# Designing a minibinder for precorrin-8X methylmutase

A methionine projects from a helix of precorrin-8X methylmutase from Mycobacterium bovis, offering a flexible, nonpolar side chain among small serine, alanine and glycine neighbours. A 63-residue minibinder is modelled against this site.

Target sequence: MLDYLRDAAEIYRRSFAVIRAEADLARFPADVARVVVRLIHTCGQVDVAEHVAYTDDVVARAGAALAAGAPVLCDSSMVAAGITTSRLPADNQIVSLVADPRATELAARRQTTRSAAGVELCAERLPGAVLAIGNAPTALFRLLELVDEGAPPPAAVLGGPVGFVGSAQAKEELIERPRGMSYLVVRGRRGGSAMAAAAVNAIASDRE

Starting binder: MTPFEQAKAIVQSGNFDPEKFRKLFKENYDYLRQADEIVDDEDQPVLKLIYKLFFKYVEPYVF

Structure prediction before any mutation:
């Protein structure tokens, strides 16, 4: 028989305290460290701190965008579901790009994924938006293609896709050639919808 | 039944069982996180609900 905490609020409080005691957060500016605490909480692995890549301005840029009412554009419905709406400073719209009813037919025409099609469909909404990518490497690749083709970039790209195929490669392409974008992503195969949502939640409010 | 169909059944049953829901996600996470790529448009609303319940009942308990 195991003795363990059952209260979700208490689990969160204890988790943040343990994370701050154990993780190497001194390597980050205070605003980025706040995001990394939530990433570690989500994945349970303090070593993720060693794989966070970020632009120095990402928290300031994403935070200012959210304060100005920017939408949060999410590659997947899971990312969208993980965002805590009460933390958003301006009643910001949360959009699941993959859920666009036009995405299936466009994906067929482009011979690509629904997630990539969702990003293409939102191209006119990218300027000033916060883009949370947690599931699909093809969504990140499609963003990079659109910006190379002249689309105005979002204010920030958060989270990073997950998986064995394309995830590491898409994130390295963003890191190597940011195209003027601000970002915070987890390198390698790690990432995911919970991490992308955690990044948004951390930036949306400095309250833990 | 696919893991999505099982999740849909759990959330639509009227007697939501968090333990059964957590077990389903623990055993089928890779499928369920990608379900929005394959689920028909008519099921997108219930998928959204499934993901909200994941963040309420699964994620806080260390996934």
């Amino acid at each position: 028989m195991l003795d363990y905490l059952r209260d979700a609020a208490e689990i969160y409080r204890r988790s943040f305290a343990v994370i701050r005691a154990e993780a190497d957060l001194a390597r980050f500016p205070a605003d980025v460290a706040r995001v990394v605490v939530r990433l570690i909480h989500t994945c349970g692995q303090v070593d993720v701190a060693e794989h966070v890549a970020y632009t120095d301005d990402v928290v300031a840029r994403a935070g200012a965008a959210l304060a100005a009412g920017a939408p949060v554009l999410c590659d997947s419905s899971m990312v969208a579901a993980g965002i805590t709406t009460s933390r958003l400073p301006a009643d910001n719209q949360i959009v699941s790009l993959v859920a666009d009813p036009r995405a299936t037919e466009l994906a067929a025409r482009r011979q690509t994924t629904r997630s990539a099609a969702g990003v293409e469909l939102c191209a006119e909404r990218l300027p000033g938006a916060v883009l949370a990518i947690g599931n699909a490497p093809t969504a990140l690749f499609r963003l990079l293609e659109l910006v190379d083709e002249g689309a105005p970039p979002p204010a920030a790209v958060l989270g990073g896709p997950v998986g064995f195929v394309g995830s590491a490669q898409a994130k390295e392409e963003l890191i190597e050639r940011p195209r003027g974008m601000s970002y915070l992503v987890v390198r390698g195969r790690r990432g995911g919808s919970a991490m992308a949502a955690a990044a948004v939640n951390a930036i949306a409010s400095d309250r833990e | 039944m696919t893991p999505f169909e099982q999740a849909k059944a759990i959330v639509q049953s009227g007697n939501f069982d968090p333990e059964k829901f957590r077990k389903l996600f623990k055993e089928n996470y890779d499928y369920l996180r990608q379900a929005d790529e394959i689920v028909d448009d008519e099921d997108q609303p219930v998928l959204k609900l499934i993901y909200k319940l994941f963040f309420k009942y699964v994620e806080p308990y260390v996934f």

The effect of each mutation is inferred from a model of the interface, so structures and outcomes are computed, not measured.

At the start, binder Y29, Y51, F54 and F55 surround that methionine, target M78. Binder R33, D36, E37 and D41 make polar contacts nearby, while the C-terminal tail reaches target Y12. Each design is made from, and compared with, the best one so far, called the reference. Residues belong to the binder unless marked as the target's.

## The aromatic cluster and the tail

The first design combines F54L and F55I, and it ranks far worse. In the reference, both helix 3 rings lie against target M78, and F55 also covers target A81, G82 and A194. With smaller aliphatic side chains, the binder cannot be placed reliably. Lost packing is a likely cause, although this design cannot separate the two positions.

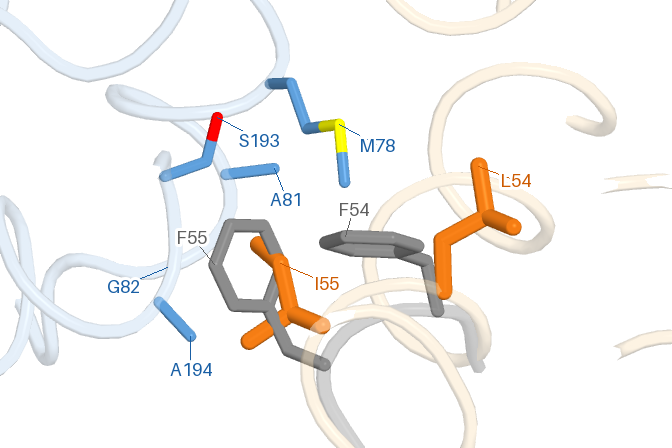
F54L and F55I near target M78, A81 and A194, with the old binder overlaid on the new pose, old side chains gray, new ones orange and target residues blue. Only one of the repeated predictions is pictured each time, with dashes for its possible hydrogen bonds; the description keeps to bonds found in a majority of the models.

Y61F with V62F is predicted to be slightly helpful. Y61 hydrogen-bonds to the backbone of target R6 and touches target I11, whereas F61 has no lasting partner. Position 62 has none before or after. The contacts do not explain the gain, but this design becomes the reference.

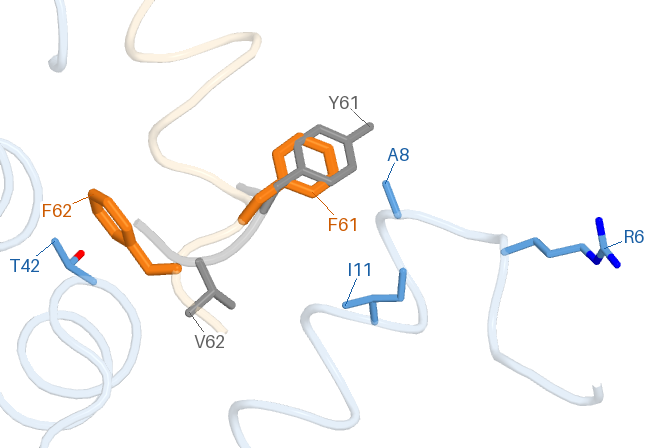
Y61F and V62F, shown with target R6, A8, I11 and T42.

## Helix 2 and the polar rim

With R33E, D36S and Q44E, predicted affinity is about unchanged. Position 33 moves from target N135 and V162 to target M78 and S193. S36 keeps aspartate's hydrogen bond to the backbone of target S77 but loses target V98, while E44 gains a bond to target S77. Gains and losses may cancel, and the reference stays.

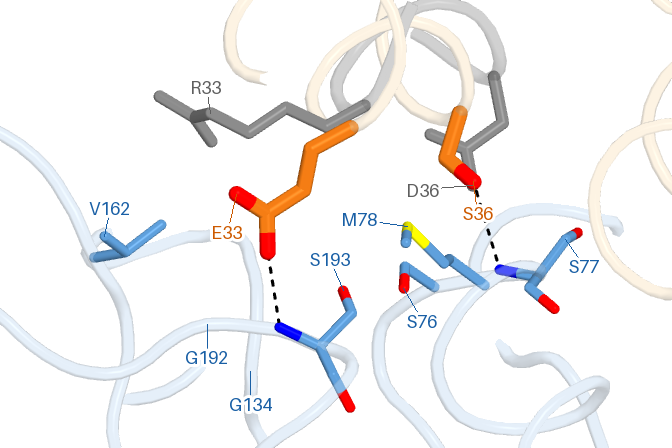
D36S and R33E among target S76, S77, M78, V162 and S193.

Pairing Y29W with D36S lowers predicted affinity. Tryptophan rests on target M78 as tyrosine does, but S36 now retains only the bond to target S77, losing target S76, V98 and R114. Either the bulkier ring or the reduced contact at 36 could be responsible.

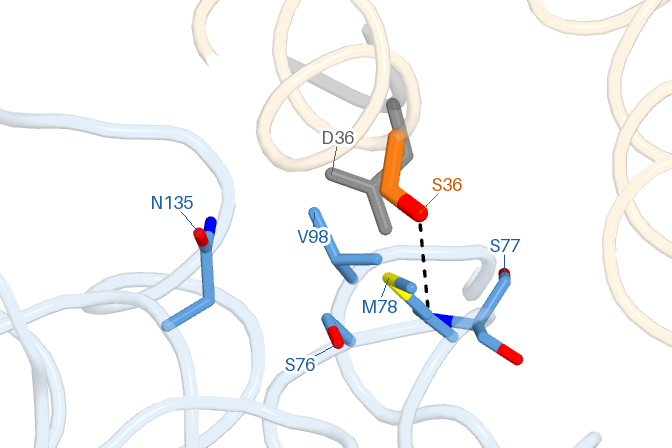
D36S beside target S76, S77 and V98.

The design carrying D36Q, V39D and E59H ranks worse. Q36 preserves most of aspartate's contacts, D39 only grazes the target, and H59 gains hydrogen bonds to target T42. Meanwhile, E37 loses its packing against target R114 and its bond to the backbone of target S115. New tail contacts may not compensate for a disturbed helix 2.

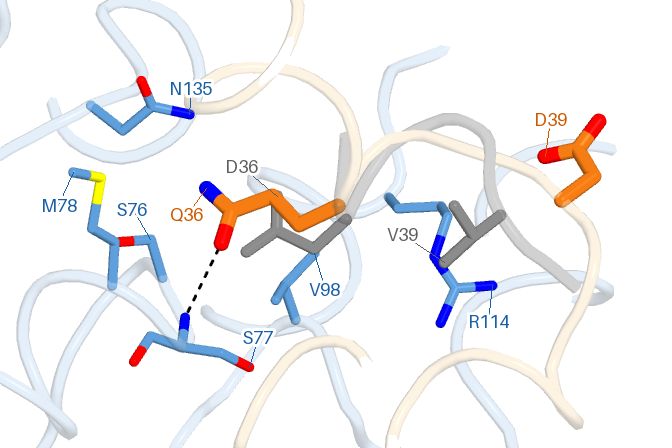
D36Q and V39D with target S76, S77, V98 and R114.

## Helix 3 and its neighbours

Y51H and F54V together are predicted to be very harmful. Y51 normally lies across target S77 and M78, with F54 also against the methionine, and the mutant has no dependable binding pose. Aromatic faces suit methionine's polarizable sulfur, so shrinking both residues plausibly opens the enclosure around it.

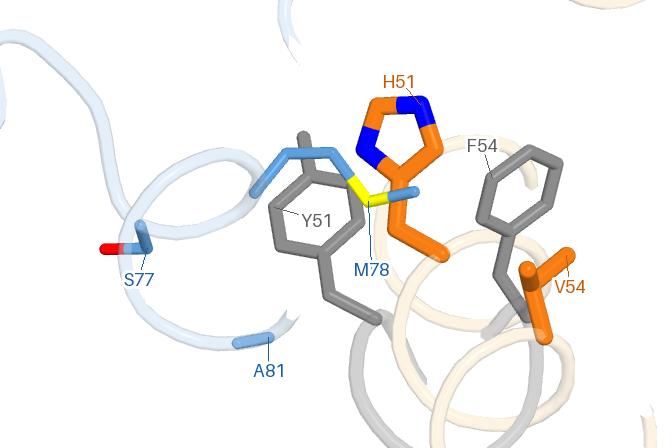
Y51H and F54V around target S77, M78 and A81.

Predicted affinity decreases sharply with F55T and F63T. In the reference, F55 spans the patch beside target M78 and F63 touches target C43; after mutation, the binder's placement is uncertain. A small, polar threonine probably cannot cover a surface made of methionine, alanine and glycine, though the tail mutation may contribute.

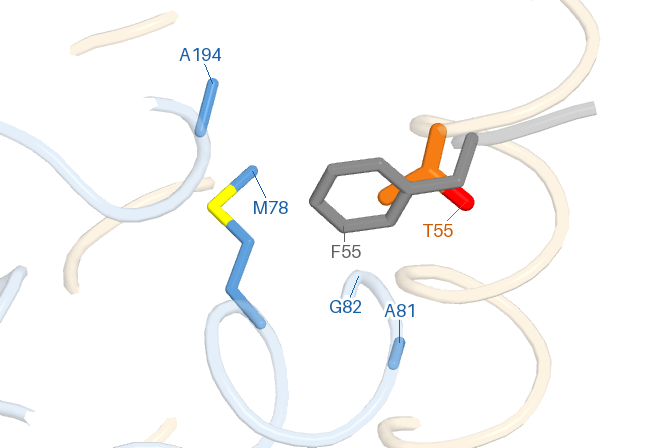
F55T facing target M78, A81, G82 and A194.

Combining Q34T, D36L and E59Y gives a design that ranks far worse. No trustworthy pose emerges. Q34 and E59 only brush the target in the reference, so suspicion falls on D36L, whose side chain cannot accept a hydrogen bond from the backbone of target S77. That mutation is not isolated here, however.

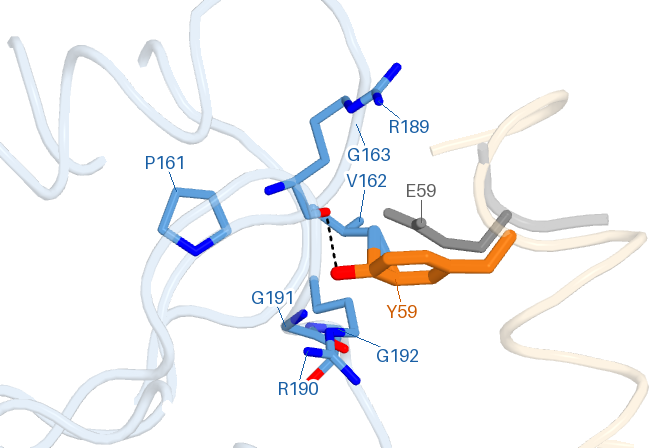
E59Y with target V162, R189 and R190, with the old binder overlaid on the new pose.

Q44D plus K52A is predicted to be strongly harmful. K52 leans on target A81, Q44 sits at the edge of the interface, and the mutant does not dock convincingly. Alanine lacks lysine's long hydrocarbon stem, and aspartate can weaken a helix, but the modest original contacts do not explain so large a drop.

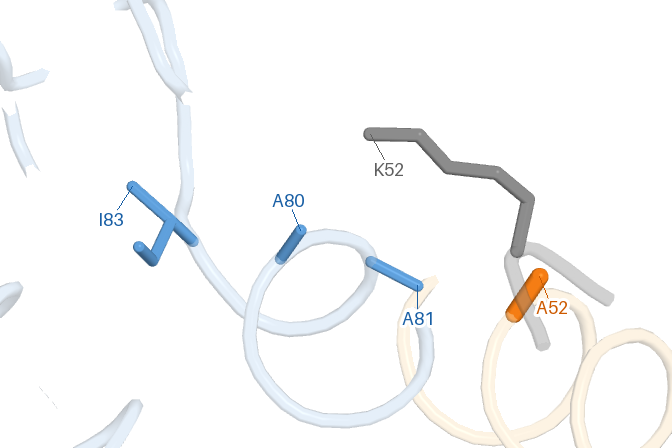
K52A next to target A80, A81 and I83.

## The two flanks of the cluster

When Y29F, R33Q and P60S are made together, predicted affinity decreases. F29 still meets target M78, and position 60 remains without a steady partner. Q33 gives up target N135 and V162 for target M78 and the backbone of target S193, while K52 slips off target A81. No single mutation can be blamed.

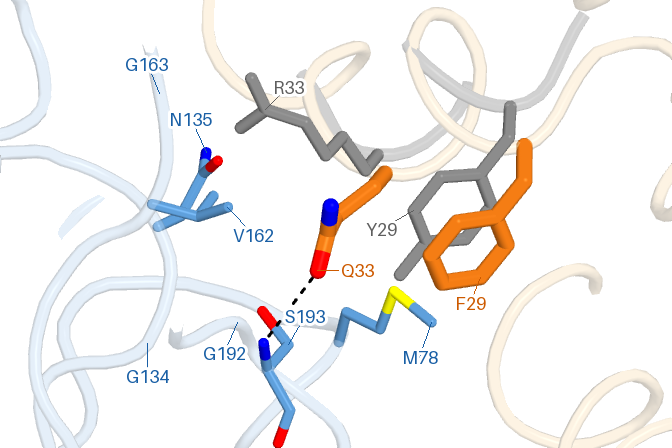
R33Q and Y29F near target M78, N135, V162 and S193.

F62N alone ranks slightly better and is carried forward. The phenylalanine has no stable contact, and the asparagine only skims target H41 and T42. Elsewhere, R33 gains a bond to the backbone of target N135. The small benefit may reflect a subtle shift in pose more than any direct contribution from N62.

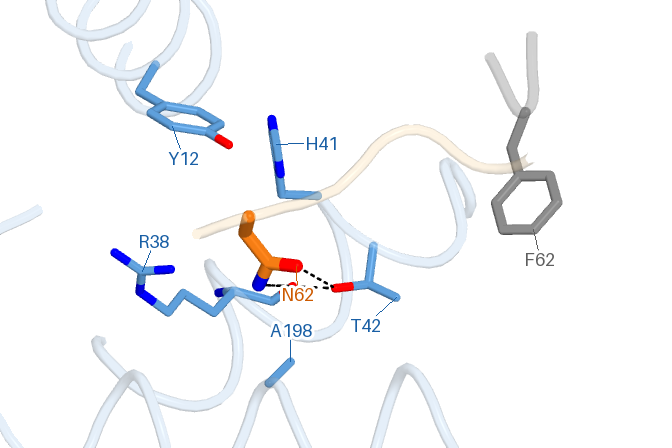
F62N near target Y12, H41 and T42, with the old binder overlaid on the new pose.

K52Y with F63D is predicted to be harmless, leaving the reference in place. Tyrosine loses most of lysine's contact with target A81, including a hydrogen bond to its backbone. D63, in turn, bonds to target Y12 and R38 and touches target T84. The extra tail contacts may offset the loss, or neither may matter much.

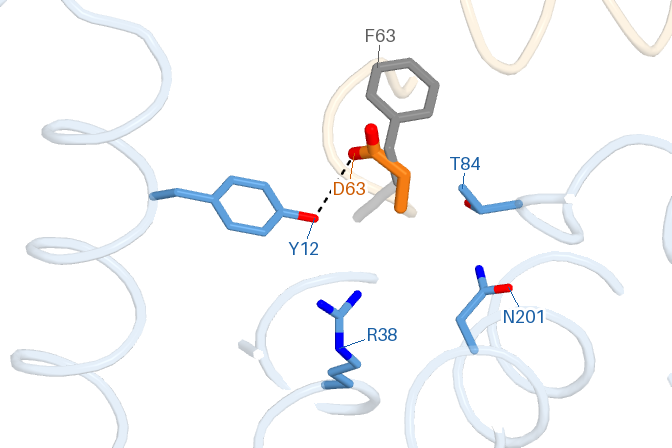
F63D among target Y12, R38, T84 and N201.

F54L and P60S leave the ranking about the same and are not kept. Leucine maintains the packing against target M78, while S60 lightly touches the region around target T42. Position 54 can evidently manage without a ring here, which suggests that F55I, or the combination, causes the large drop in the first design.

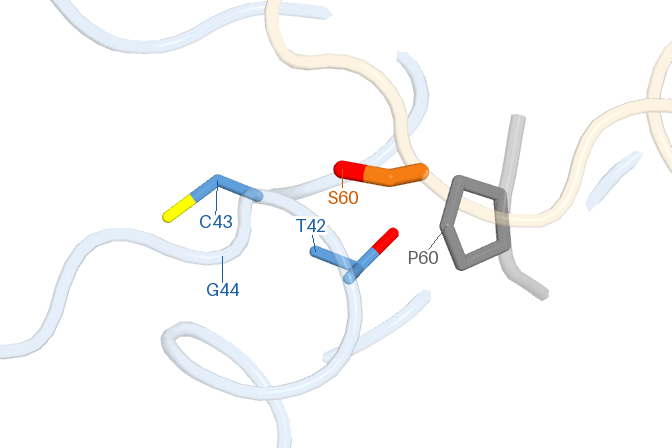
P60S alongside target T42, C43 and G44.

Predicted affinity increases with R33E and Q34K, giving a new reference. E33 settles against target M78 and S193 and bonds to the latter's backbone. K34, unlike the loosely engaged glutamine, hydrogen-bonds to target N135 and the backbone of target V162. R33E brings no net gain in its earlier combination, so the benefit may come from lysine taking over the partners that arginine leaves.

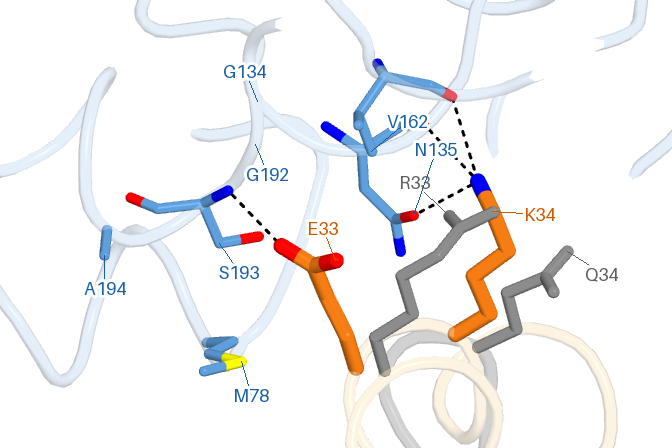
R33E and Q34K with target M78, N135, V162 and S193.

## From the core to the periphery

The mutations D36Y, F55T and F61Y produce a design that ranks far worse. Its binding pose is unresolved. D36 fits closely against target S76, S77 and V98, where tyrosine may be too large, and F55T again removes the ring beside target M78. F61Y merely restores the starting residue, making it a less likely cause.

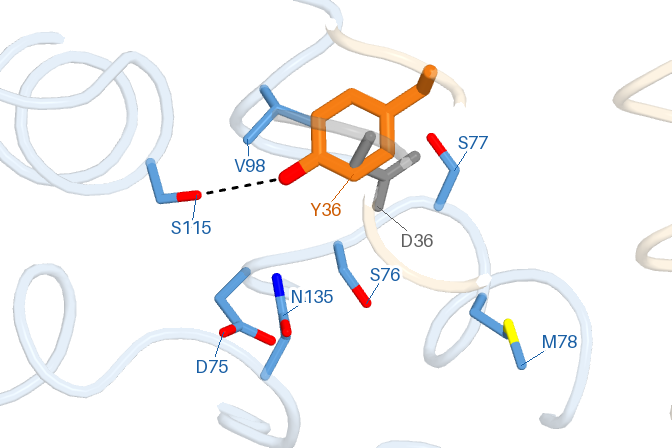
D36Y amid target S76, S77, V98 and N135.

V39I with N62F has little effect on predicted affinity and is not retained. Position 39 bonds to target R114 through its backbone, which isoleucine can do just as well, although D41 loses its salt bridge to that arginine. F62, like N62, stays at the fringe of the target.

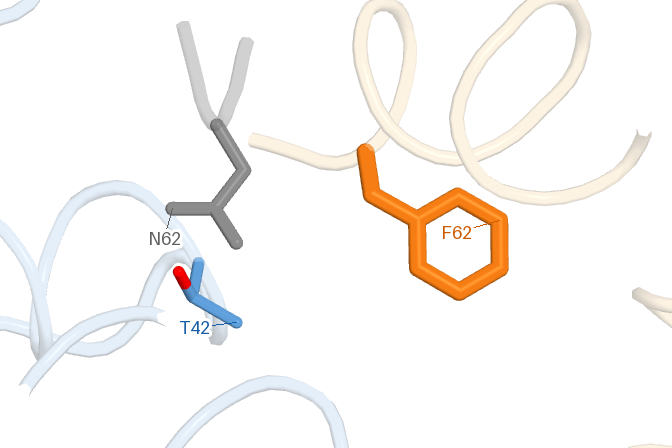
N62F near target T42, with the old binder overlaid on the new pose.

Together, I38T, Q44M and K48E are predicted to be helpful, and all three enter the reference. M44 packs against target A99, which glutamine scarcely reaches, a reasonable match of nonpolar groups. Position 38 has no persistent contact either way, and position 48 remains marginal. Methionine offers the clearest explanation, but altered surface polarity or charge could also contribute.

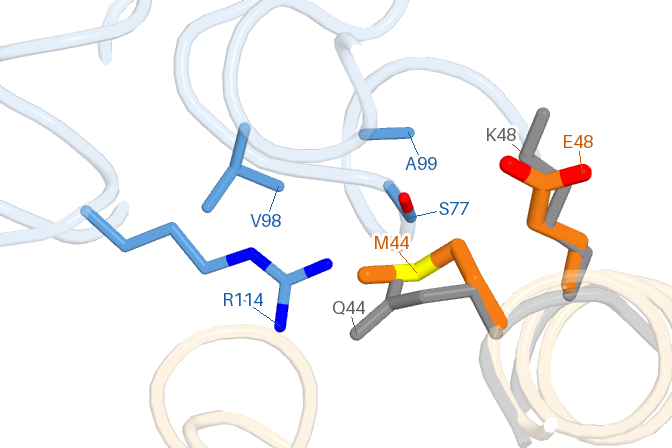
Q44M and K48E beside target S77, V98, A99 and R114.

With K34L and M44F, the design ranks about level, so the reference holds. L34 replaces hydrogen bonds to target N135 with simple packing, while F44 spreads across target V98, A99 and R114. Broader nonpolar contact may balance the lost bonds.

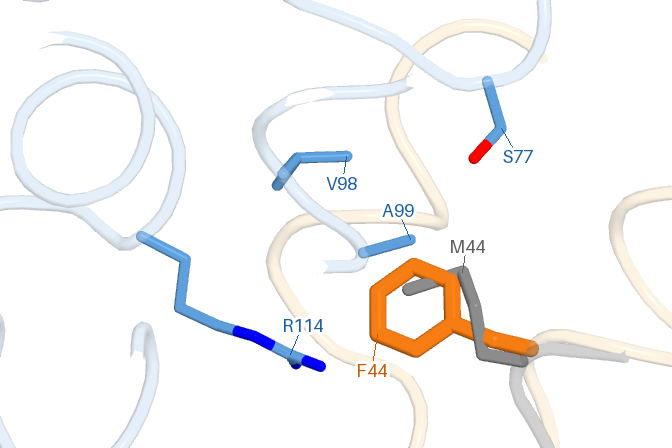
M44F with target S77, V98, A99 and R114.

K20E and N62F are predicted to be harmless but bring no gain. Position 20 makes no steady contact with either charge. F62 loses asparagine's packing on target T42, and the backbones of P60 and F61 release target Y12 and H41, suggesting that these tail contacts count for little.

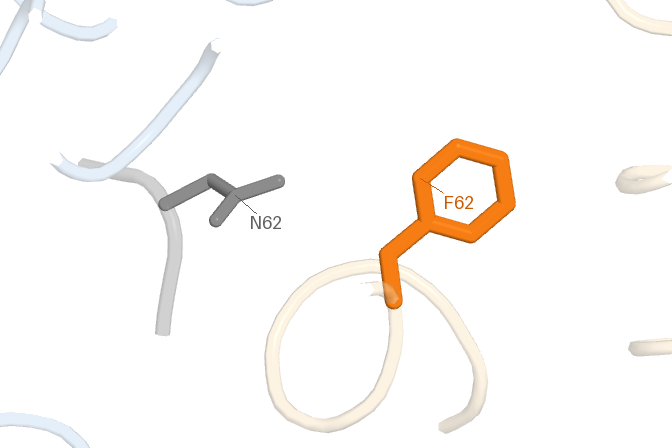
N62F, with the old binder overlaid on the new pose and no target residue close enough to draw.

## The interface as a whole

The best design is the one that introduces I38T, Q44M and K48E. Relative to the start it also carries R33E, Q34K, Y61F and V62N. It ranks far better than the starting binder, and its interface is predicted with confidence.

Final binder: MTPFEQAKAIVQSGNFDPEKFRKLFKENYDYLEKADETVDDEDMPVLELIYKLFFKYVEPFNF

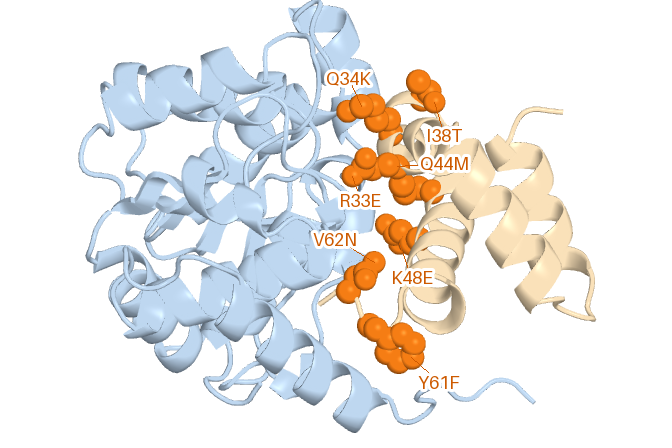
The final complex, with the target pale blue, the binder pale orange and side chains that differ from the start as orange spheres.

The predictions favor a nonpolar enclosure around target M78, built from F25, Y29, Y51, F54 and F55. Leucine is tolerated at 54, but every design that replaces F55 or Y51 ranks far worse, always alongside other mutations. At 52, designs with lysine or tyrosine fare similarly.

Around that core, they favor a small hydrogen-bond acceptor at 36, preferably aspartate, facing the backbone of target S77. The acidic E37 and D41 engage the region around target R114, although neither is varied. E33 with K34 serves target S193 and N135, and a sizeable nonpolar residue at 44 appears to suit target A99.

The tail accepts varied side chains with little predicted reward. The changes to avoid, on these predictions, are shrinking the rings at 51 and 55, putting a bulky or nonpolar residue at 36, and combining aspartate at 44 with alanine at 52.